Mutating an antibody Fv against a DUF1508 domain-containing protein

The target, from a DUF1508 domain-containing protein: MKKYYVNKKAQANGDHEVHHENCIYLPSIDNRKYLGQFSSCKDAVREAKKDYSKANGCKTCSNECHTS

The starting Fv, numbered sequentially along each chain: VH: QVQLVQSGAEVKKPGASVKVSCKASGYILIGHIINWVRQAPGQGLEWMGWIRPDNGFANYAQKVQGRVTMTADTSTSTAYMDLRSLRSDDTAVYYCARLVWYRGSLVIDVWGQGTTVTVSS VL: DIVMTQTPLSLSVTPGQPASISCKSSQSVVEGHYGTFLYWYLQKPGQPPQLLIYKVSERFSGVPDRFSGSGSGTDFTLKISRVEAEDVGIYYCMQLSDQKPTFGQGTKVEIK

Here is the predicted structure of the unmutated complex.
């Protein structure tokens, strides 16, 4: 179980990336939204999609959920 | 102004440990990763690891894995690097350095003044 | 680990003349939408390193425009259009992909 966050700022393609708590690319405190604790990024991305339909896993820390 | 002020020089014997401190001022320590980088006499820069002060997670370079512990005390705005089982080839200047988001990129923007650690028998 | 290889390792330059430093990475340092995590640092004598260039070609705050970075793929270059006495020191390229910073060996720049 790890804490997961979504970046509040969209990328150029409109994606909002999902990161776990240990990721070097974790957004600043003001730019991230806490999603909860999950054992996989799949559940975290599903949670993030409640706020951001284009939520996408970080290539580095959530690669199996990275689609774009 | 943003500053990282490190503890003073240390002289150690092989097998001892050293703990270098890095006090942050002019910003909130909890929000930013602190890197530790060392430089042996006449040599280049060698990354040792980084710590995320808000949750205490650290990522260590393979060469020092098992001998180093990086911690942070957010109440005193201070990061620490503890290197154990010192060898003569650990003789170096040790720097702490802040990683920050800057204009959409991660950068290491502010470095401490460095702490000289000398390991000699 | 990504190995950063600098050439030359030492450079002796007449004041006012250009200097060029090459940095080659052992693999791509592109981090998706973040761009290319390639940096240049200068360590002046007796000082900690200071950031010159980030994202291959972006000058950090306060860095004179005589410093420029370029490159793509695995090949990167720092250029100093007119070397001044204050530019003396050791220049390092650095990369920050895959959560593990690595530095080149350094290029010592001296005035002759």
């Amino acid at each position: 179980m790890k804490k997961y966050y979504v970046n509040k700022k969209a990328q150029a393609n409109g994606d909002h990336e999902v990161h776990h708590e240990n990721c070097i690319y974790l957004p600043s405190i003001d730019n991230r939204k806490y999603l909860g604790q999950f054992s996989s990024c799949k559940d975290a991305v599903r949670e993030a999609k409640k706020d951001y339909s284009k939520a996408n896993g970080c290539k580095t820390c959530s690669n199996e959920c990275h689609t774009s | 102004q943003v500053q990282l002020v490190q503890s003073g020089a240390e002289v150690k014997k092989p097998g001892a440990s050293v703990k270098v401190s890095c006090k942050a001022s002019g910003y909130i320590l909890i929000g930013h990763i602190i890197n530790w980088v060392r430089q042996a006499p006449g040599q280049g820069l060698e990354w040792m690891g980084w710590i995320r002060p808000d949750n205490g997670f650290a990522n260590y370079a393979q060469k020092v894995q098992g001998r180093v512990t990086m911690t942070a005390d957010t109440s005193t705005s201070t990061a620490y690097m503890d290197l154990r089982s010192l060898r003569s080839d650990d003789t170096a200047v040790y720097y702490c350095a802040r990683l920050v988001w800057y204009r959409g990129s991660l950068v290491i923007d502010v470095w401490g003044q460095g702490t000289t650690v000398t390991v000699s028998s | 680990d990504i190995v950063m290889t600098q050439t030359p390792l030492s450079l002796s330059v007449t004041p006012g003349q250009p200097a060029s430093i090459s940095c080659k990475s052992s693999q791509s340092v592109v981090e998706g939408h973040y761009g290319t995590f390639l940096y240049w640092y200068l360590q002046k004598p007796g000082q900690p390193p200071q950031l010159l260039i980030y994202k291959v070609s972006e000058r950090f705050s306060g860095v004179p425009d005589r410093f420029s970075g370029s490159g793509s793929g695995t090949d990167f270059t720092l250029k100093i259009s007119r070397v001044e006495a204050e530019d003396v020191g050791i220049y390092y390229c650095m990369q920050l992909s895959d959560q593990k910073p690595t530095f080149g060996q350094g290029t010592k720049v001296e005035i002759k």

None of these antibodies was made or assayed, so every structure and effect on binding is a prediction.

Round 1. Heavy G31E ranks higher than the starting Fv and becomes the working design. Glycine at this CDR-H1 position only grazes target Ile29, and glutamate does no more. Elsewhere, light His33 gains packing against target Glu17, but the contacts of the mutated residue itself do not explain the improvement.

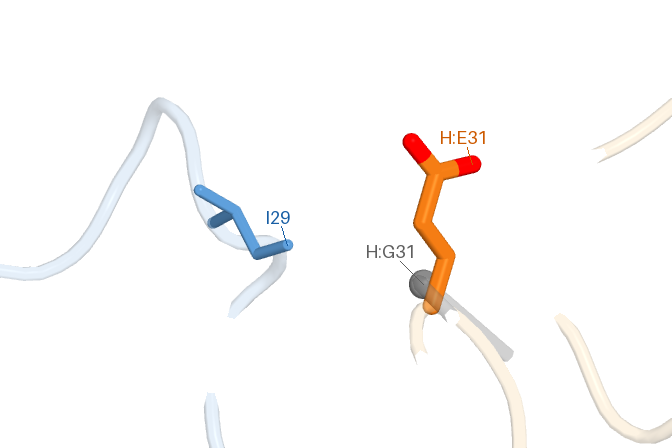
Heavy G31E beside target Ile29, with the old side chain in gray, the new one in orange and target residues in blue. Throughout, dashed lines are the polar contacts of just the one model drawn; the text follows the consensus of the predictions, so the two can differ.

Round 2. Heavy I33L/light Y34I is predicted to diminish binding and is set aside. In CDR-H1, leucine rests against target Ile24 as isoleucine did. In CDR-L1, isoleucine still meets target Tyr25 but, lacking a hydroxyl, loses the tyrosine's hydrogen bond to target Glu17. Neighboring light His33 also trades its hydrogen bonds to target Gln11 and Glu17 for bonds to Asn13 and the Ser68 backbone. The disturbed polar network is a plausible cause, although neither mutation is tried alone.

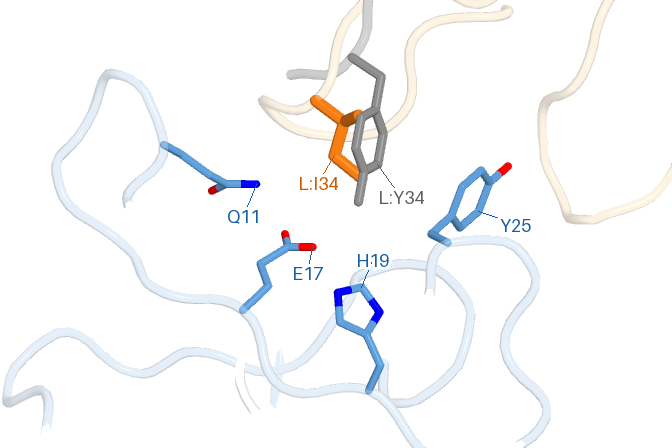
Light Y34I with target Gln11, Glu17, His19 and Tyr25.

Round 3. With heavy N55L, in CDR-H2, the Fv ranks lower, so asparagine stays. Its amide hydrogen-bonds to target Glu21 and Asn22, whereas leucine offers only packing against target Tyr5 and Glu21. Heavy Arg52 gains a bond to the target Ile24 backbone, and heavy Ile30 and Asp54 settle against target Ile29, but these additions apparently cannot replace the polar side chain.

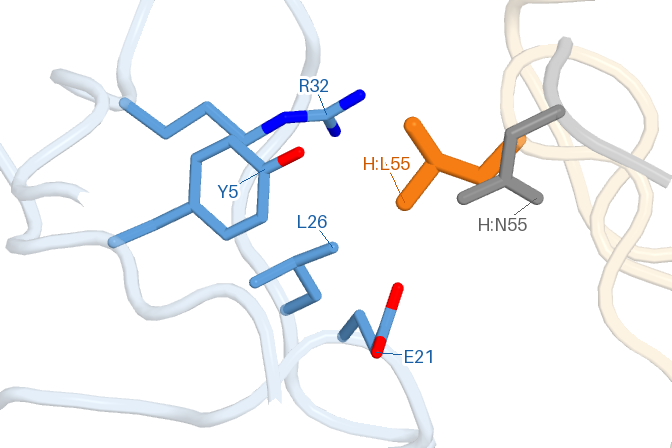
Heavy N55L with target Tyr5, Glu21, Leu26 and Arg32, the old binder overlaid on the new pose.

Round 4. Light Q99F ranks far lower than the working design and is dropped. This CDR-L3 glutamine hydrogen-bonds to the backbone of target Ile24 and lies against both that residue and target Thr60. Phenylalanine cannot be placed reliably in the model, so its contacts are unknown. A rigid ring cannot supply the amide's hydrogen bond, and it may also be too bulky here.

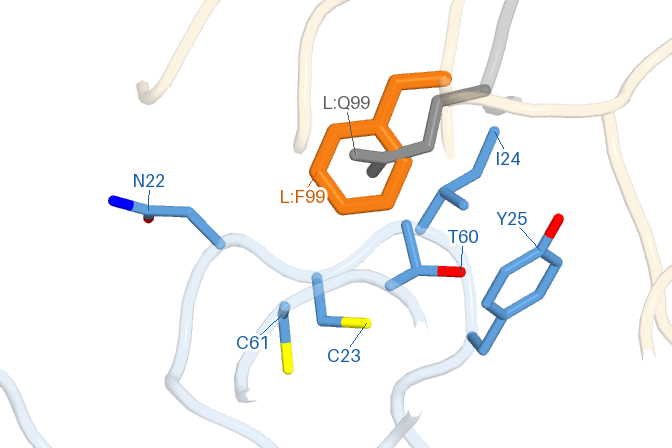
Light Q99F among target Asn22, Ile24, Tyr25 and Thr60.

Round 5. The CDR-L1 pair light E31D/F37H is predicted to diminish binding and is not kept. Light Glu31 hydrogen-bonds to target Tyr25 and packs against it, while the shorter aspartate only brushes target Tyr25 and Thr60. Light His37 preserves the phenylalanine's contact with Tyr25 and adds a hydrogen bond. Meanwhile, heavy Asn55 loses its bond to target Asn22, and light His33 disengages from target Glu17. The losses seem to outweigh the gain, but the mutations' effects cannot be separated.

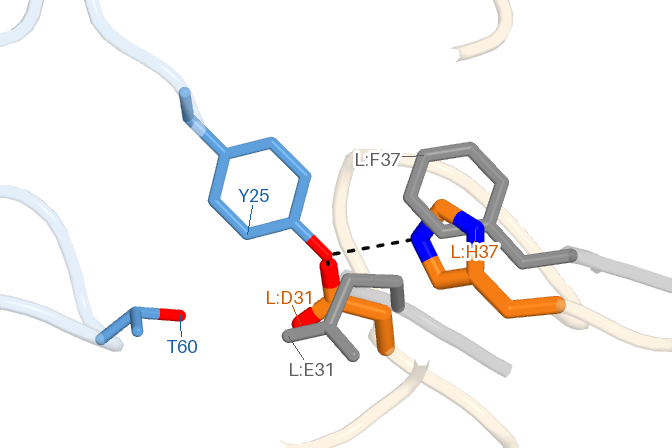
Light E31D/F37H with target Tyr25 and Thr60.

Round 6. Heavy D54E is predicted to boost binding and joins the working design. In the preceding working design, this CDR-H2 aspartate scarcely reaches target Arg32, whereas glutamate forms a salt bridge with it. Aspartate did make that bridge in the starting model, so the extra methylene may secure a marginal interaction. Heavy Asn55 also gains a bond to the target Glu21 backbone, while light His33 and Leu96 lose their packing against target Glu17 and Ile24, respectively.

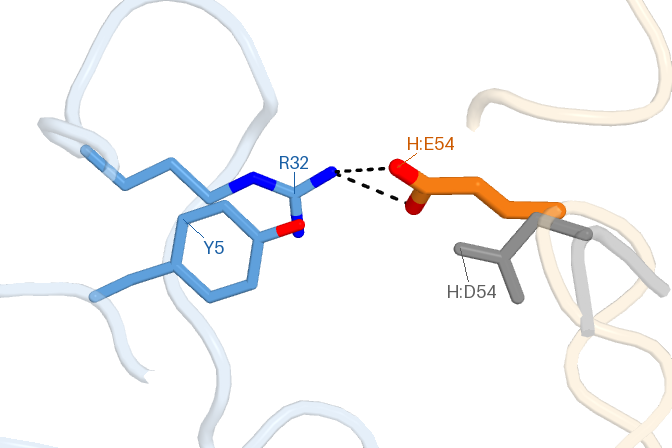
Heavy D54E near target Tyr5 and Arg32.

Round 7. Heavy G104D/light F37P ranks higher, and both mutations are carried forward. In CDR-H3, a glycine with no lasting contact gives way to an aspartate that forms a salt bridge with target Lys9. In CDR-L1, proline gives up the phenylalanine's packing against target Tyr25. Light Leu96 also returns to target Ile24. The new charge pair is an attractive explanation, but the result belongs to the two mutations together.

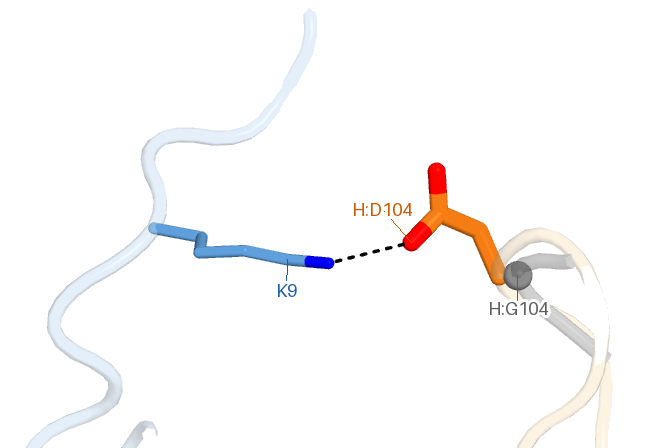
Heavy G104D and target Lys9.

Round 8. Light G32N leaves the ranking essentially unchanged, and glycine is retained. This CDR-L1 glycine has no persistent partner on the target, while asparagine hydrogen-bonds to target Tyr25. The added bond may only repay the cost of stripping water from the polar groups.

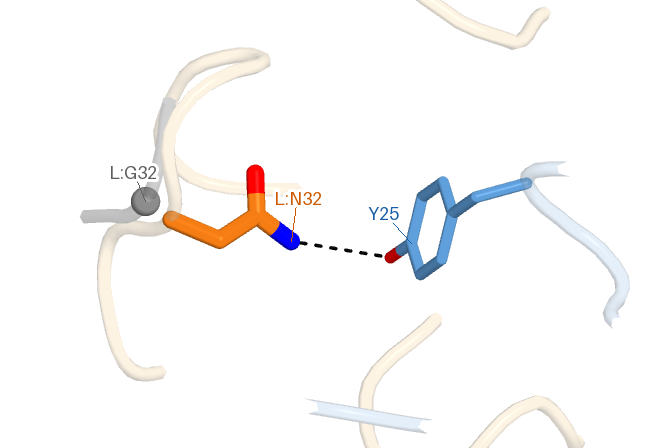
Light G32N beside target Tyr25.

Round 9. Combining heavy W50Y/light Q99I gives a design that ranks lower and is discarded. In CDR-H2, tryptophan lies against target Ile24, but the smaller tyrosine only skims target Asn22 and Ile24. In CDR-L3, isoleucine still touches Ile24 but loses the glutamine's backbone hydrogen bond and its contact with target Thr60. Light Leu96 also leaves Ile24. Either mutation could be responsible, though the result agrees with round 4 in favoring glutamine.

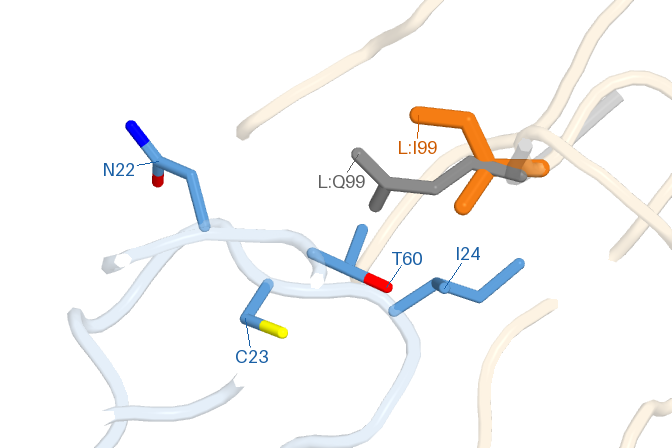
Light Q99I with target Asn22, Cys23, Ile24 and Thr60.

Round 10. Heavy L106Y, in CDR-H3, is predicted to diminish binding sharply, so leucine remains. Leucine spans target Ile24 and Tyr25. Tyrosine keeps the Tyr25 contact and bonds to its backbone but abandons Ile24. Heavy Trp101 also loses its hold on target Tyr25 and the Leu26 backbone, and heavy Asn55 its bond to target Asn22. The larger ring probably displaces its neighbors, at a cost that new contacts elsewhere with target Ile29 and Lys59 do not cover.

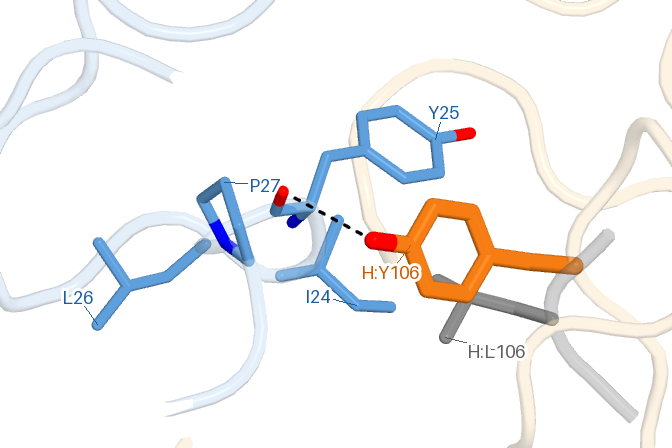
Heavy L106Y alongside target Ile24, Tyr25, Leu26 and Pro27.

Round 11. Predicted binding holds about steady with light H33S, which is not adopted. The CDR-L1 histidine leans on target Gln11, whereas serine hydrogen-bonds to target Gln11 and Glu17. Ring packing and the bonds of a small hydroxyl appear to be a roughly even trade here.

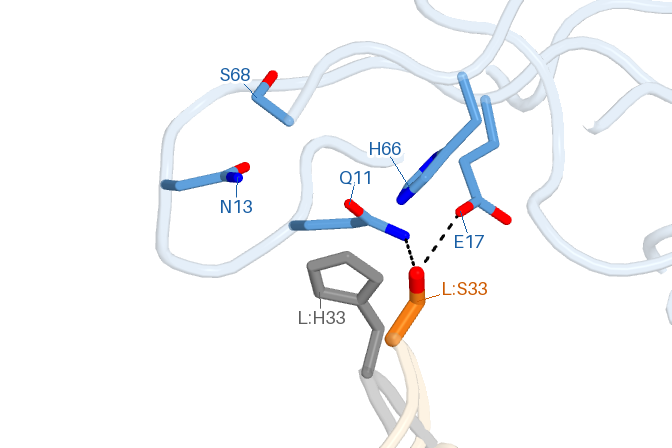
Light H33S among target Gln11, Asn13, Glu17, His66 and Ser68.

Round 12. Heavy I30L/W101L ranks far lower, and the working design stands. In CDR-H1, leucine loosens the isoleucine's contact with target Ile29. In CDR-H3, tryptophan both packs against target Tyr25 and hydrogen-bonds to the Leu26 backbone, while leucine maintains no contact. The salt bridge from heavy Asp104 to target Lys9 and the bond from heavy Asn55 to target Asn22 also disappear. Losing the indole's broad face and NH donor is probably costly, although this pair does not isolate it.

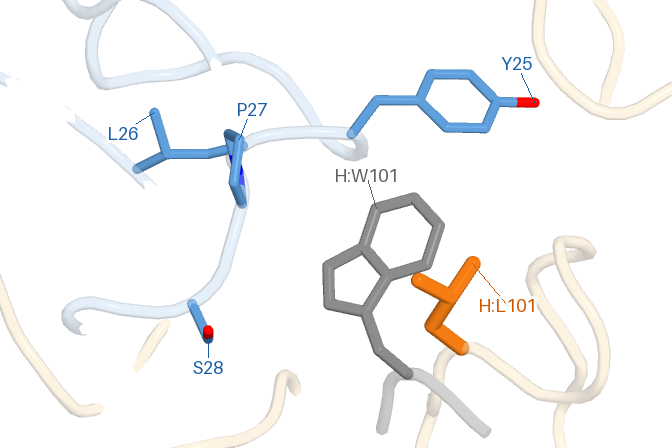
Heavy W101L with target Tyr25, Leu26, Pro27 and Ser28.

Round 13. Heavy D104E ranks about level with the working design, which keeps aspartate. Both side chains form a salt bridge from CDR-H3 to target Lys9. In contrast to heavy position 54, length seems to matter little, perhaps because the flexible lysine can meet either carboxylate.

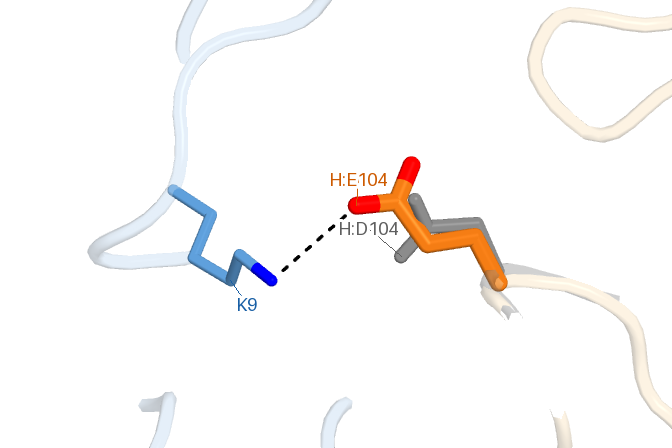
Heavy D104E and target Lys9.

Round 14. Light P101F is predicted to boost binding and enters the working design. This CDR-L3 proline makes no consistent contact, but phenylalanine reaches target Ile24, and light Leu96 gains packing against target Tyr25. The ring probably helps bury a hydrophobic side chain that both antibody chains already surround.

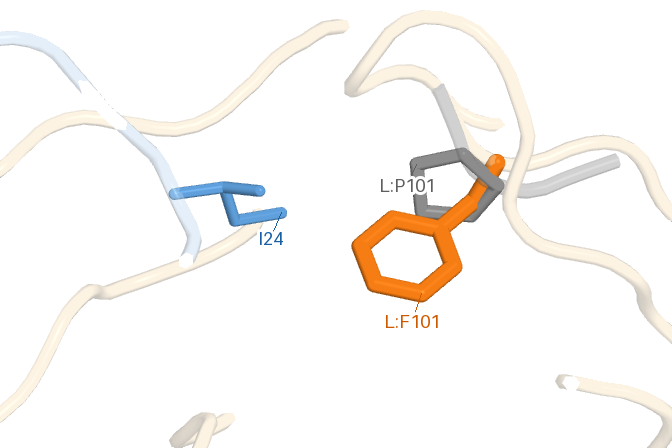
Light P101F beside target Ile24.

Round 15. Heavy I33V makes no appreciable difference to the ranking, and isoleucine stays. This CDR-H1 isoleucine touches target Ile24, while valine, one carbon smaller, has no stable contact. This part of the packing seems dispensable, perhaps because other residues still enclose Ile24.

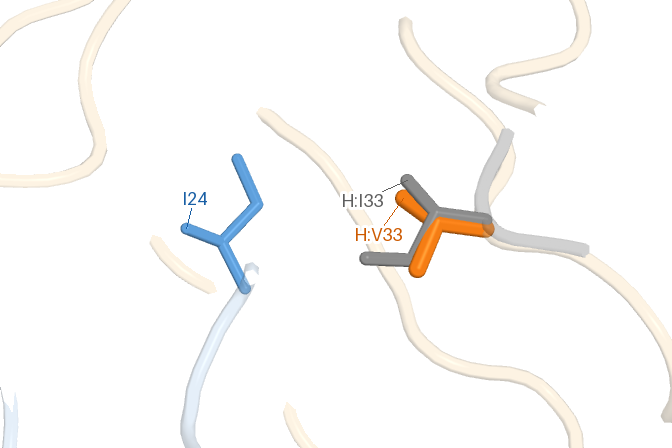
Heavy I33V beside target Ile24.

The best design overall is that of round 14, carrying heavy G31E/D54E/G104D and light F37P/P101F. It ranks far higher than the starting Fv, and its interface is predicted with confidence.

Its sequence: VH: QVQLVQSGAEVKKPGASVKVSCKASGYILIEHIINWVRQAPGQGLEWMGWIRPENGFANYAQKVQGRVTMTADTSTSTAYMDLRSLRSDDTAVYYCARLVWYRDSLVIDVWGQGTTVTVSS VL: DIVMTQTPLSLSVTPGQPASISCKSSQSVVEGHYGTPLYWYLQKPGQPPQLLIYKVSERFSGVPDRFSGSGSGTDFTLKISRVEAEDVGIYYCMQLSDQKFTFGQGTKVEIK

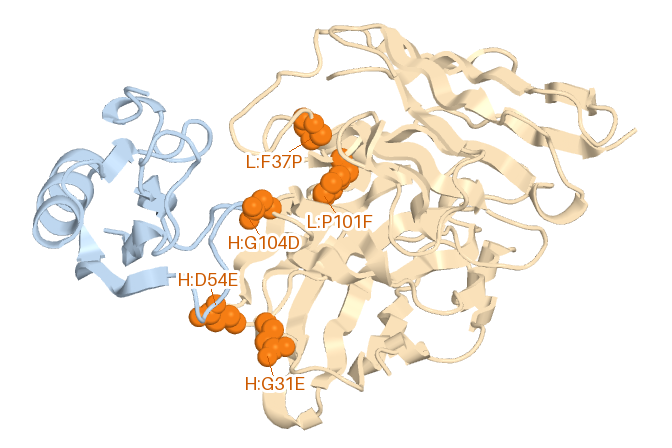
The whole final complex, with the target in pale blue, the Fv in pale orange and side chains that differ from the start as orange spheres.

The predictions favor a binder that wraps target Ile24 and Tyr25 in hydrophobic and aromatic side chains. Heavy Trp50 and Leu99 and light Phe101 cover Ile24, heavy Trp101 and light Tyr34 meet Tyr25, and heavy Leu106 and light Leu96 touch both. The same target loop offers its backbone to hydrogen-bonding side chains: Glu21 to heavy Asn55, Cys23 to heavy Arg52, Ile24 to light Gln99 and Leu26 to heavy Trp101.

Around this core, the models favor glutamate at heavy 54 opposite target Arg32, and accept either acid at heavy 104 opposite target Lys9. They also prefer glutamate to glycine at heavy 31, for no evident structural reason. Heavy 33 and light 32 and 33 tolerate some variation. The changes to avoid are a bulky ring at heavy 106, nonpolar replacements for the amides at heavy 55 and light 99 and, on the evidence of paired mutations only, smaller substitutes for heavy Trp50, heavy Trp101 or light Tyr34.